Client: The target is a bacterial polymer biosynthesis protein of the WecB/TagA/CpsF family, from Pseudomonadota.

Target sequence: MEIHEIESTTARHSRSQTSSIWVALETVEIGGHRIVRASRQQLTDAMLTDCKAAKSTMQGNRARLVFDANGHGIALASSDKNYKECIESADIIHADGGFIVTLSRFICKKRILERSATTDLFHDFAKACEENGLSFYLLGGTEDVNRLCSETLARMYPSLRIVGRRNGYFSEEEEPQVVDDINSTSPDVLWIGLGKPKEQAFALRWRNSLNARWAVTCGGCYNYITGHYPRAPKWMQRMNIEWLHRAASNPKHLLWRYLTTSPYALWIIAYYAVRKNRT

Starting minibinder: MLKLFLEVFKKLGMNEDDLKEFLIELFETFEEFYENVEVDEDDFEELFYDFFDDFFEEMVEKHLKK

Here is the predicted structure of the unmutated complex.
């Protein structure tokens, strides 16, 4: 009787201590990705809770793999077996792309209510980490963009601890040294901006060796943070899209001219659409 | 991706002509948005997909307001 009570009590405490808020996050499946329905705030709270728990328990070096889902990822999931393996191994996949959120509205029983674009989440995590004494490491981008991103964050979040940075131009033979450099700083959040699918592969390859609590893929996010590339949603809001309606009113002349004068962008879209259909 | 994309078009009551118009508008808007931006070849694919994601969401939102 006492043995059964002791075992039951111990089991309850163990489950409570090992339970993490992200394990309970509800998911939907879209294009081969198991995507959390979580809001930006819920993801931020999960990060804070998990990072704080790690400090108090002094446990393990196993990084949480946190990946972004967007239209690029959906295309890769159908054509790249290695990418598909990476997303199947992820601890959290969040809804980065507007395509994802829109698809959930039409094809899922429970839709994703709030987009968690990686650039927005980056700022959410930066503010939360600044307020809670948690640290960033910035991996990826060109040397100039990486450096400028670090400087931009230091201006926006003066108390944020950026414990290291490294541009994303290195060989696979150099990866062990890159990992050693990251590990020497013990970051709470490692941002991996190497681009799809390379960043997911890097995260999966090193998950058991990385001394970071959250390993978060972010693609070209540093370009948006620094303003090196403009963010499309903000530009689209400023652009009066009423011309789309007017263009539809005169389609044949406008259609032919545009199809024959924009071969580069059309080529890229057609290539990926055809590649998707063949695989 | 194509199946998912077409499923949304079908549920919006859009046909193959609407798909053609969508692609043309996507190209026009992308070209205008990046007309004066130097785009690194290494970044192009991701930049285009990021733009596609936002453009698709905006198009659907405008359609539903009509």
């Amino acid at each position: 009787m006492e043995i059964h009570e002791i075992e039951s009590t111990t089991a309850r405490h163990s489950r409570s201590q090992t339970s993490s808020i992200w394990v309970a996050l509800e998911t939907v499946e879209i294009g081969g990705h198991r995507i959390v329905r979580a809001s930006r705030q819920q993801l931020t709270d999960a990060m804070l809770t998990d990072c704080k728990a790690a400090k108090s328990t002094m446990q393990g070096n196993r990084a949480r793999l946190v990946f972004d889902a967007n239209g690029h990822g959906i295309a890769l999931a159908s054509s790249d077996k290695n990418y598909k393996e990476c997303i199947e191994s992820a601890d959290i996949i969040h809804a980065d792309g507007g395509f994802i959120v829109t698809l959930s509205r039409f094809i899922c029983k429970k839709r994703i209510l709030e987009r968690s674009a990686t650039t927005d989440l980056f700022h959410d995590f930066a503010k939360a980490c600044e307020e809670n004494g948690l640290s960033f490491y910035l991996l990826g981008g060109t040397e100039d963009v990486n450096r400028l991103c670090s400087e931009t964050l230091a201006r926006m979040y003066p108390s944020l601890r950026i414990v290291g940075r490294r541009n994303g131009y290195f060989s696979e033979e150099e990866e062990p040294q890159v990992v050693d450099d990251i590990n020497s700083t013990s970051p709470d959040v490692l941002w991996i901006g190497l681009g799809k699918p390379k960043e997911q592969a890097f995260a999966l390859r090193w998950r058991n060796s990385l001394n970071a609590r959250w390993a978060v893929t972010c693609g070209g996010c540093y370009n948006y943070i620094t303003g090196h590339y403009p963010r499309a949603p903000k530009w689209m809001q400023r652009m009066n899209i009423e011309w789309l309606h007017r263009a539809a009113s005169n389609p044949k002349h406008l259609l032919w001219r545009y199809l024959t004068t924009s071969p580069y962008a059309l080529w890229i879209i057609a290539y990926y659409a055809v590649r998707k259909n063949r695989t | 991706m194509l199946k998912l994309f077409l499923e949304v078009f079908k549920k919006l009551g859009m046909n193959e002509d609407d798909l053609k118009e969508f692609l043309i508008e996507l190209f026009e808007t992308f070209e205008e948005f990046y007309e004066n931006v130097e785009v690194d070849e290494d970044d192009f694919e991701e930049l285009f997909y990021d733009f596609f994601d936002d453009f698709f969401e905006e198009m659907v939102e405008k359609h539903l307001k009509k």

Consultant: All structures and effects here come from computer predictions, with nothing measured in a lab.

Client: Suppose I introduce E28F and T29S in binder helix 2. Glu28 grazes target Trp243, and Thr29 rests on target Trp235 and Met239. What happens to binding?

Consultant: Predicted binding stays put, so neither is kept. The binder shifts, and Phe28 meets target Trp243 and Leu254 while Ser29 retains only Met239. The added and lost packing may cancel.

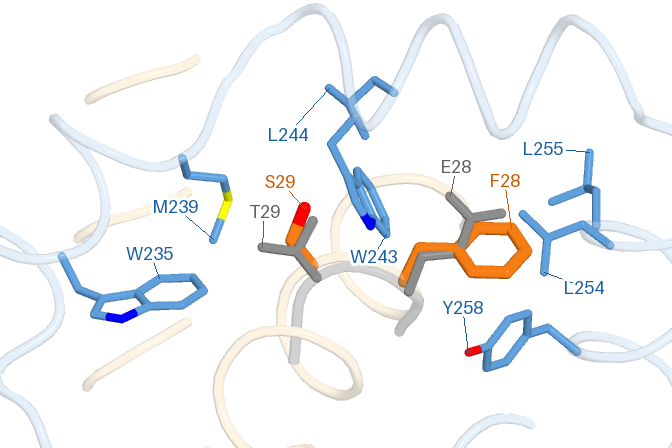
E28F and T29S near target Trp235, Met239, Trp243 and Leu254, with old side chains gray, new ones orange and target residues blue. In every panel, a dashed line is a polar contact in that particular model; only those that persist from model to model count as bonds in the text.

Client: What's the verdict on K11Y, I24T and D53Q? Lys11 lies against target Phe106 and hydrogen-bonds to its backbone, Ile24 has no consistent partner, and Asp53, in helix 3, bonds to target Gly71's backbone beside Gly97.

Consultant: Unfavorable: much weaker predicted binding, with no reliable placement. Disturbing those backbone bonds may be responsible, but the changes can't be separated.

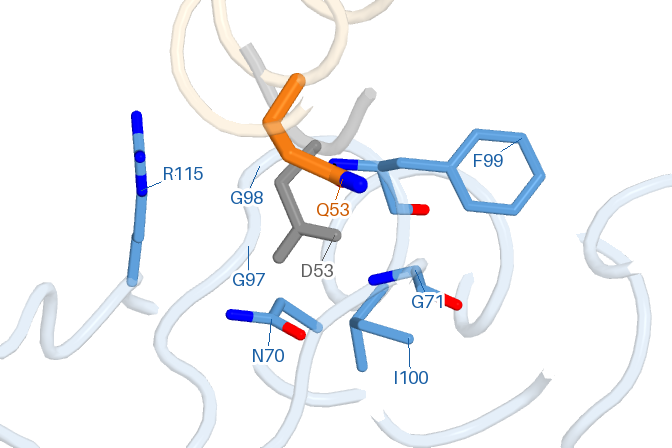
D53Q near target Gly71, Gly97, Gly98 and Phe99.

Client: Quick check on L4V and E28N: gain, loss or wash? Leu4, in helix 1, touches target Ile74 and Leu103, and Glu28 skims Trp243.

Consultant: A large predicted loss. In a shifted pose, Val4 reaches only target Leu103, and Asn28 hardly engages. Valine may be too short for this hydrophobic patch.

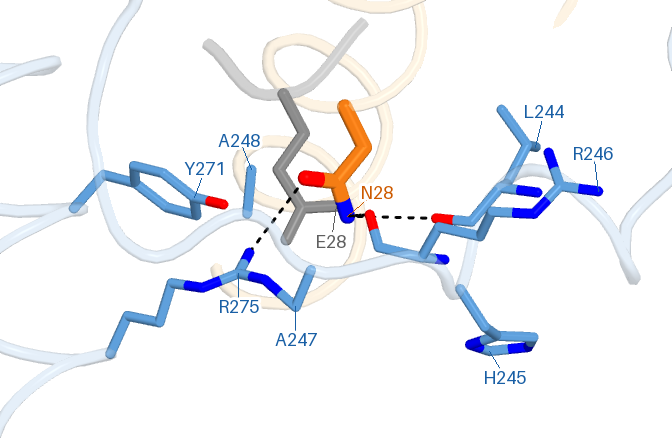
E28N near target Leu244, Ala247 and Ala248.

Client: What happens with Y49F and D53E? Tyr49 sits on target Gly71 and His72, and Asp53 bonds to Gly71's backbone.

Consultant: Predicted binding decreases. Glu53 bonds to the backbones of target Gly71, Gly98 and Phe99, but the binder moves: Phe49 keeps only His72, and Met1 and Leu4 leave target Ile74. The longer acid may displace its neighbors.

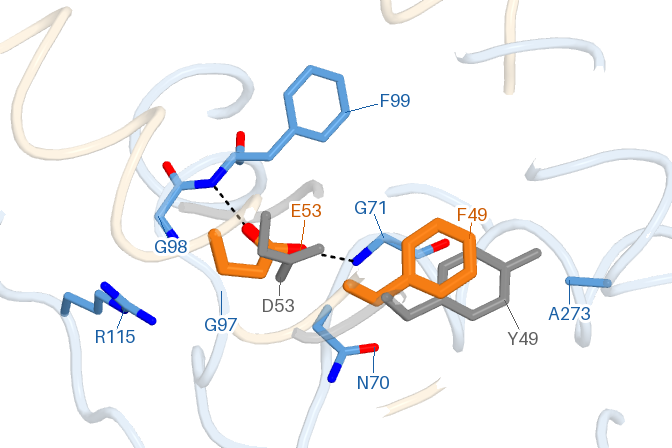
D53E and Y49F, with target Gly71, Gly97, Gly98 and Phe99.

Client: Your verdict on E45L and F56Y in helix 3? Glu45 hydrogen-bonds to target His72, and Phe56 presses against target Phe99 and Thr102.

Consultant: Unfavorable: far weaker in the prediction, and no dependable pose emerges. Leucine can't make that bond and tyrosine adds a hydroxyl to accommodate, but the cause is unresolved.

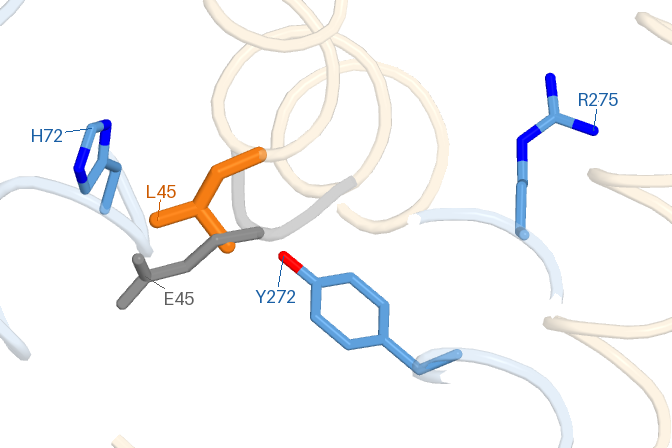
E45L near target His72.

Client: F5L with Y49F: gain, loss or wash? Phe5 touches target Phe99, and Tyr49 covers Gly71 and His72.

Consultant: A predicted gain, making this the working design. Leu5 holds its contact, and Phe49 adds target Ala75 and Trp267. As the binder resettles, Leu23 and Phe48 reach target Leu266. Shedding the hydroxyl may suit these nonpolar surroundings, which casts suspicion on D53E in the earlier pairing.

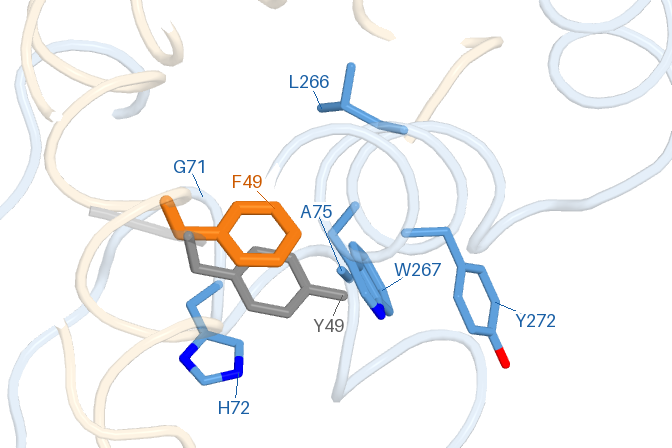
Y49F near target Gly71, His72, Ala75 and Trp267.

Client: What if I introduce V39E and D53P? Val39, in a loop, brushes target Tyr229 and Arg278. Asp53 now bonds to the backbones of target Gly71, Gly98 and Phe99.

Consultant: Predicted binding drops sharply, and the placement is uncertain. Proline's side chain can't make those bonds and tends to kink helices, though V39E may contribute.

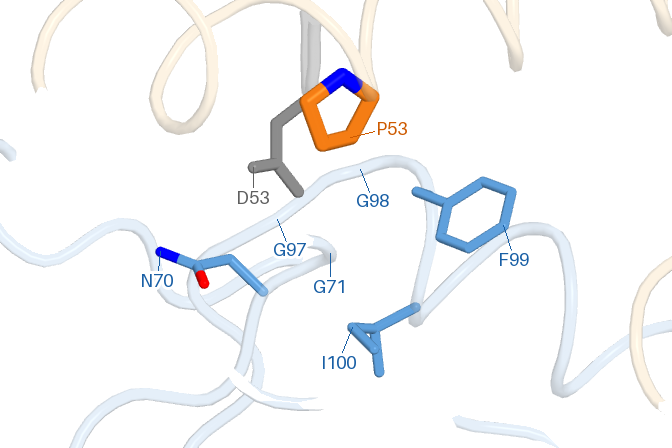
D53P near target Gly71, Gly98 and Phe99.

Client: What's the verdict on D43N, F44K and F49I? Asp43 bonds to and leans on target Tyr229. Phe44 meets target Ala270, Tyr271 and Val274, while Phe49 spans Gly71, His72, Ala75 and Trp267.

Consultant: Unfavorable: much weaker modelled binding. Asn43 keeps the bond, but Lys44 loses its patch, Ile49 retains only His72, and helix 1 sheds contacts as the pose changes. Lost hydrophobic packing is a likely cause.

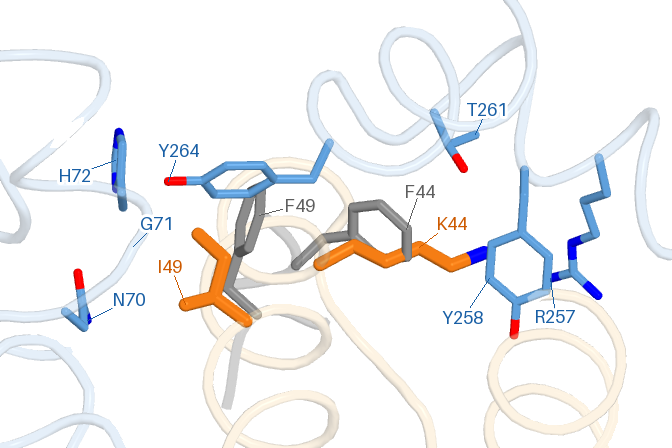
F49I and F44K, with target Gly71, His72 and Tyr258.

Client: Gain, loss or wash for F33E and F56W? Phe33 lies across target Pro230, Ala232 and Trp235, and Phe56 across Phe99 and Thr102.

Consultant: A predicted wash, so the working design stands. The binder shifts, and Glu33 loses target Ala232, while Trp56 keeps both partners and hydrogen-bonds to Thr102. Position 56 seems to have room for a larger ring.

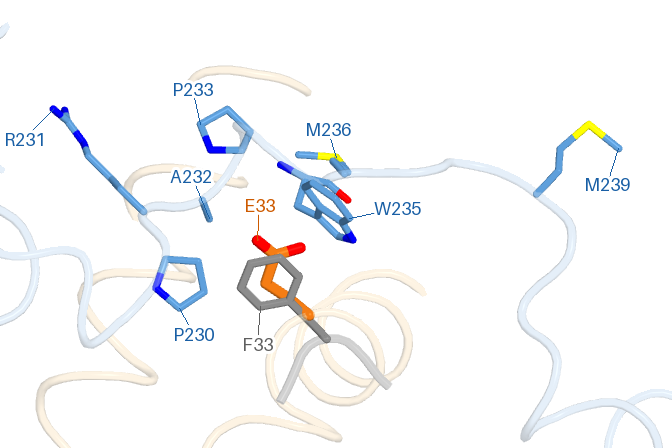
F33E near target Pro230, Ala232 and Trp235.

Client: Suppose I introduce E28F, F33Y and E45I. Glu28 now lacks a steady partner, Phe33 sits as before, and Glu45 bonds to target His72 and touches Trp267.

Consultant: Predicted binding stays about level, and none is kept. With the pose adjusted, Phe28 finds target Ala247 and Pro251, Tyr33 loses Ala232, and Ile45 touches His72 without bonding. That bond appears dispensable, at least in this combination.

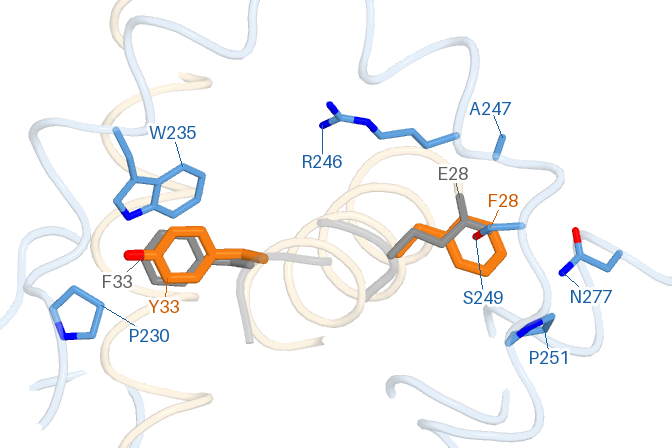
F33Y and E28F, with target Pro230, Trp235, Ala247 and Pro251.

Client: Your verdict on F52M and D53Q? Phe52 rests on target Phe99, and Asp53 holds the backbones of Gly71, Gly98 and Phe99.

Consultant: Unfavorable: far weaker predicted binding, with no trustworthy pose. Both mutants containing Gln53 fare this way, suggesting the site prefers a short acid, though losing Phe52's ring could matter too.

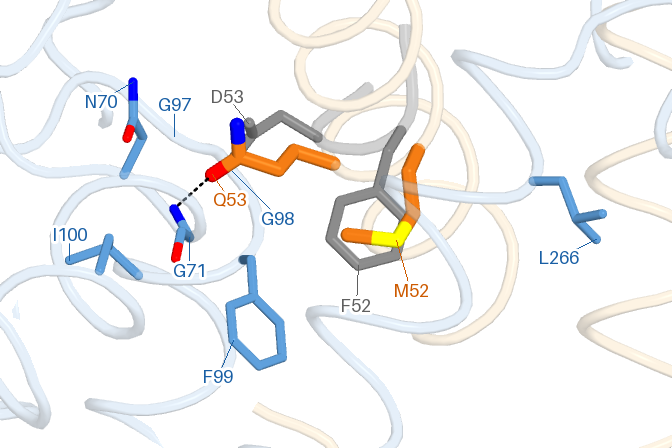
D53Q and F52M near target Gly71, Gly98, Phe99 and Leu266.

Client: L4Y with F27Y: gain, loss or wash? Leu4 contacts target Ile74 and Leu103, and Phe27, in helix 2, contacts Ala270.

Consultant: A predicted gain, and both enter the working design. Tyr4 keeps those partners, adds target Ile107 and hydrogen-bonds to Gly31's backbone. Tyr27 only grazes target Tyr272, so Tyr4's longer reach is the likelier explanation.

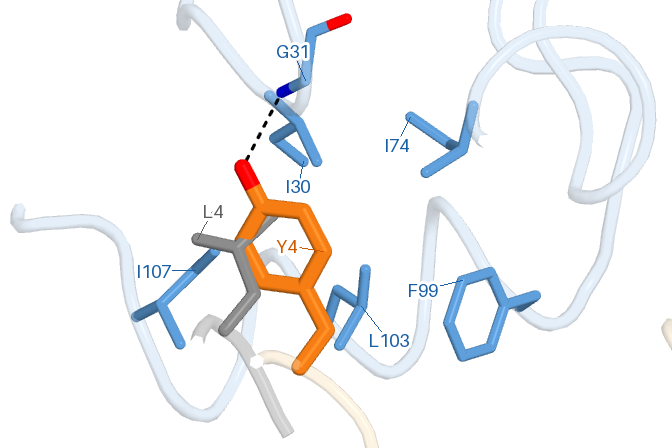
L4Y near target Gly31, Ile74, Leu103 and Ile107.

Client: What happens with V8F and F56E? Val8 sits against target Phe106, and Phe56 against Phe99 and Thr102.

Consultant: Predicted binding falls steeply, with no convincing placement. A charge at 56 probably suits that largely nonpolar surface poorly, and Phe8 may crowd it.

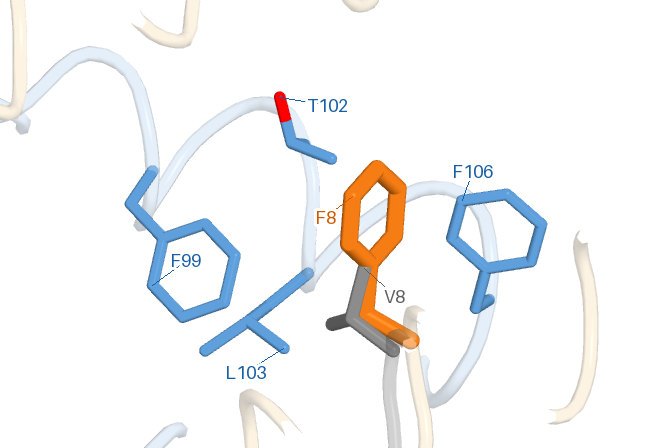
V8F near target Phe99, Thr102, Leu103 and Phe106.

Client: What's the verdict on L5I, T29S and F44V? Leu5 touches target Phe99, Thr29 touches Met239, and Phe44 no longer has a stable contact.

Consultant: Favorable: stronger predicted binding, so all three join the working design. Ile5 stays on target Phe99, Ser29 skims Trp243 and Val44 meets Val274. Smaller side chains may permit the accompanying shift, in which binder Glu32 forms a salt bridge with target Arg246.

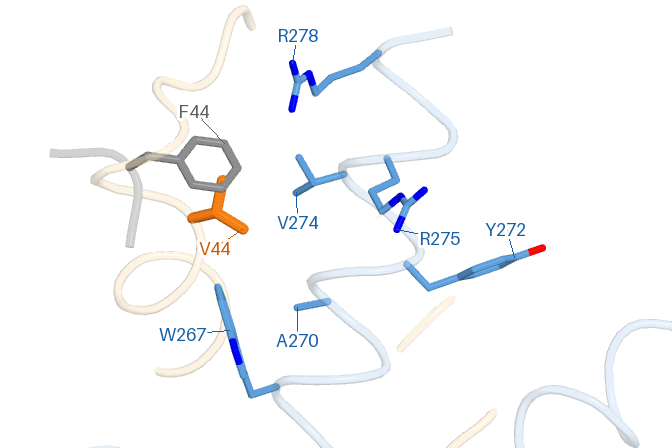
F44V near target Ala270, Val274 and Arg278.

Client: Gain, loss or wash for E25N, E38D and K65N? Glu25 and Lys65 have no regular partners, and Glu38, in the loop, just brushes target Tyr229.

Consultant: A predicted wash, and none is kept. Both asparagines stay unengaged, and Asp38 grazes target His228 and Tyr229. Despite some repositioning, these residues seem peripheral.

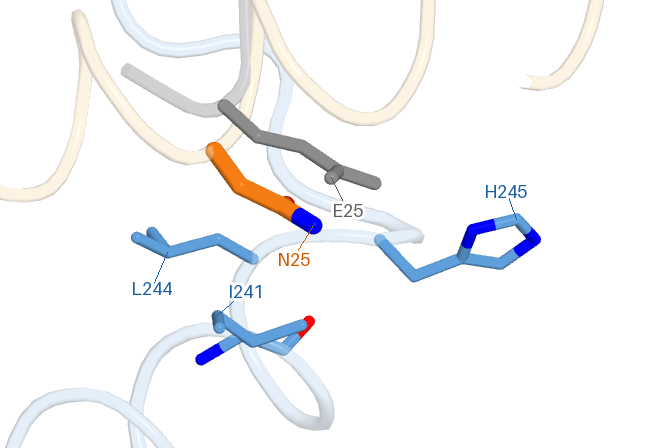
E25N, with target Ile241, Leu244 and His245.

Client: Which design comes out best overall?

Consultant: The one carrying L4Y, F5I, F27Y, T29S, F44V and Y49F. Its interface is confidently modelled, and it is predicted to bind far better than the start.

Final sequence: MLKYILEVFKKLGMNEDDLKEFLIELYESFEEFYENVEVDEDDVEELFFDFFDDFFEEMVEKHLKK

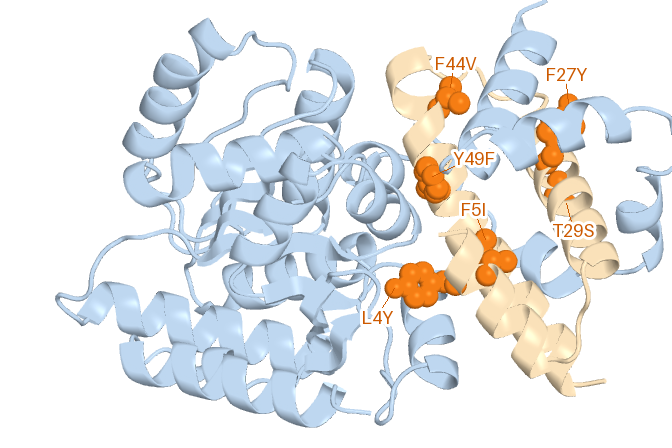
The final complex, target pale blue and binder pale orange, with changed side chains as orange spheres.

Client: So what does this target want?

Consultant: The predictions favor a binder anchored by helix 3. Asp53 bonds to the backbones of target Gly71, Gly98 and Phe99, flanked by aromatic rings: Phe49 against target His72, and Phe52 and Phe56 against Phe99. Binder Asp43 and Asp50 hydrogen-bond to target Tyr229 and Tyr224, and the acids at 54, 57 and 61 pair with target Arg115 and Arg105, though only position 43 of these is varied.

Elsewhere on the binder, they favor tyrosine at 4, reaching across target Ile74 and Leu103 to Gly31, aliphatic residues at 5 and 8, and a small hydrophobic one at 44. Positions 25, 28, 33, 38 and 65 look tolerant.

They argue against replacing Asp53, shrinking position 4, removing the rings at 49 or 52, and putting charge at 44 or 56. Every mutant combines changes, so each of these preferences remains an inference.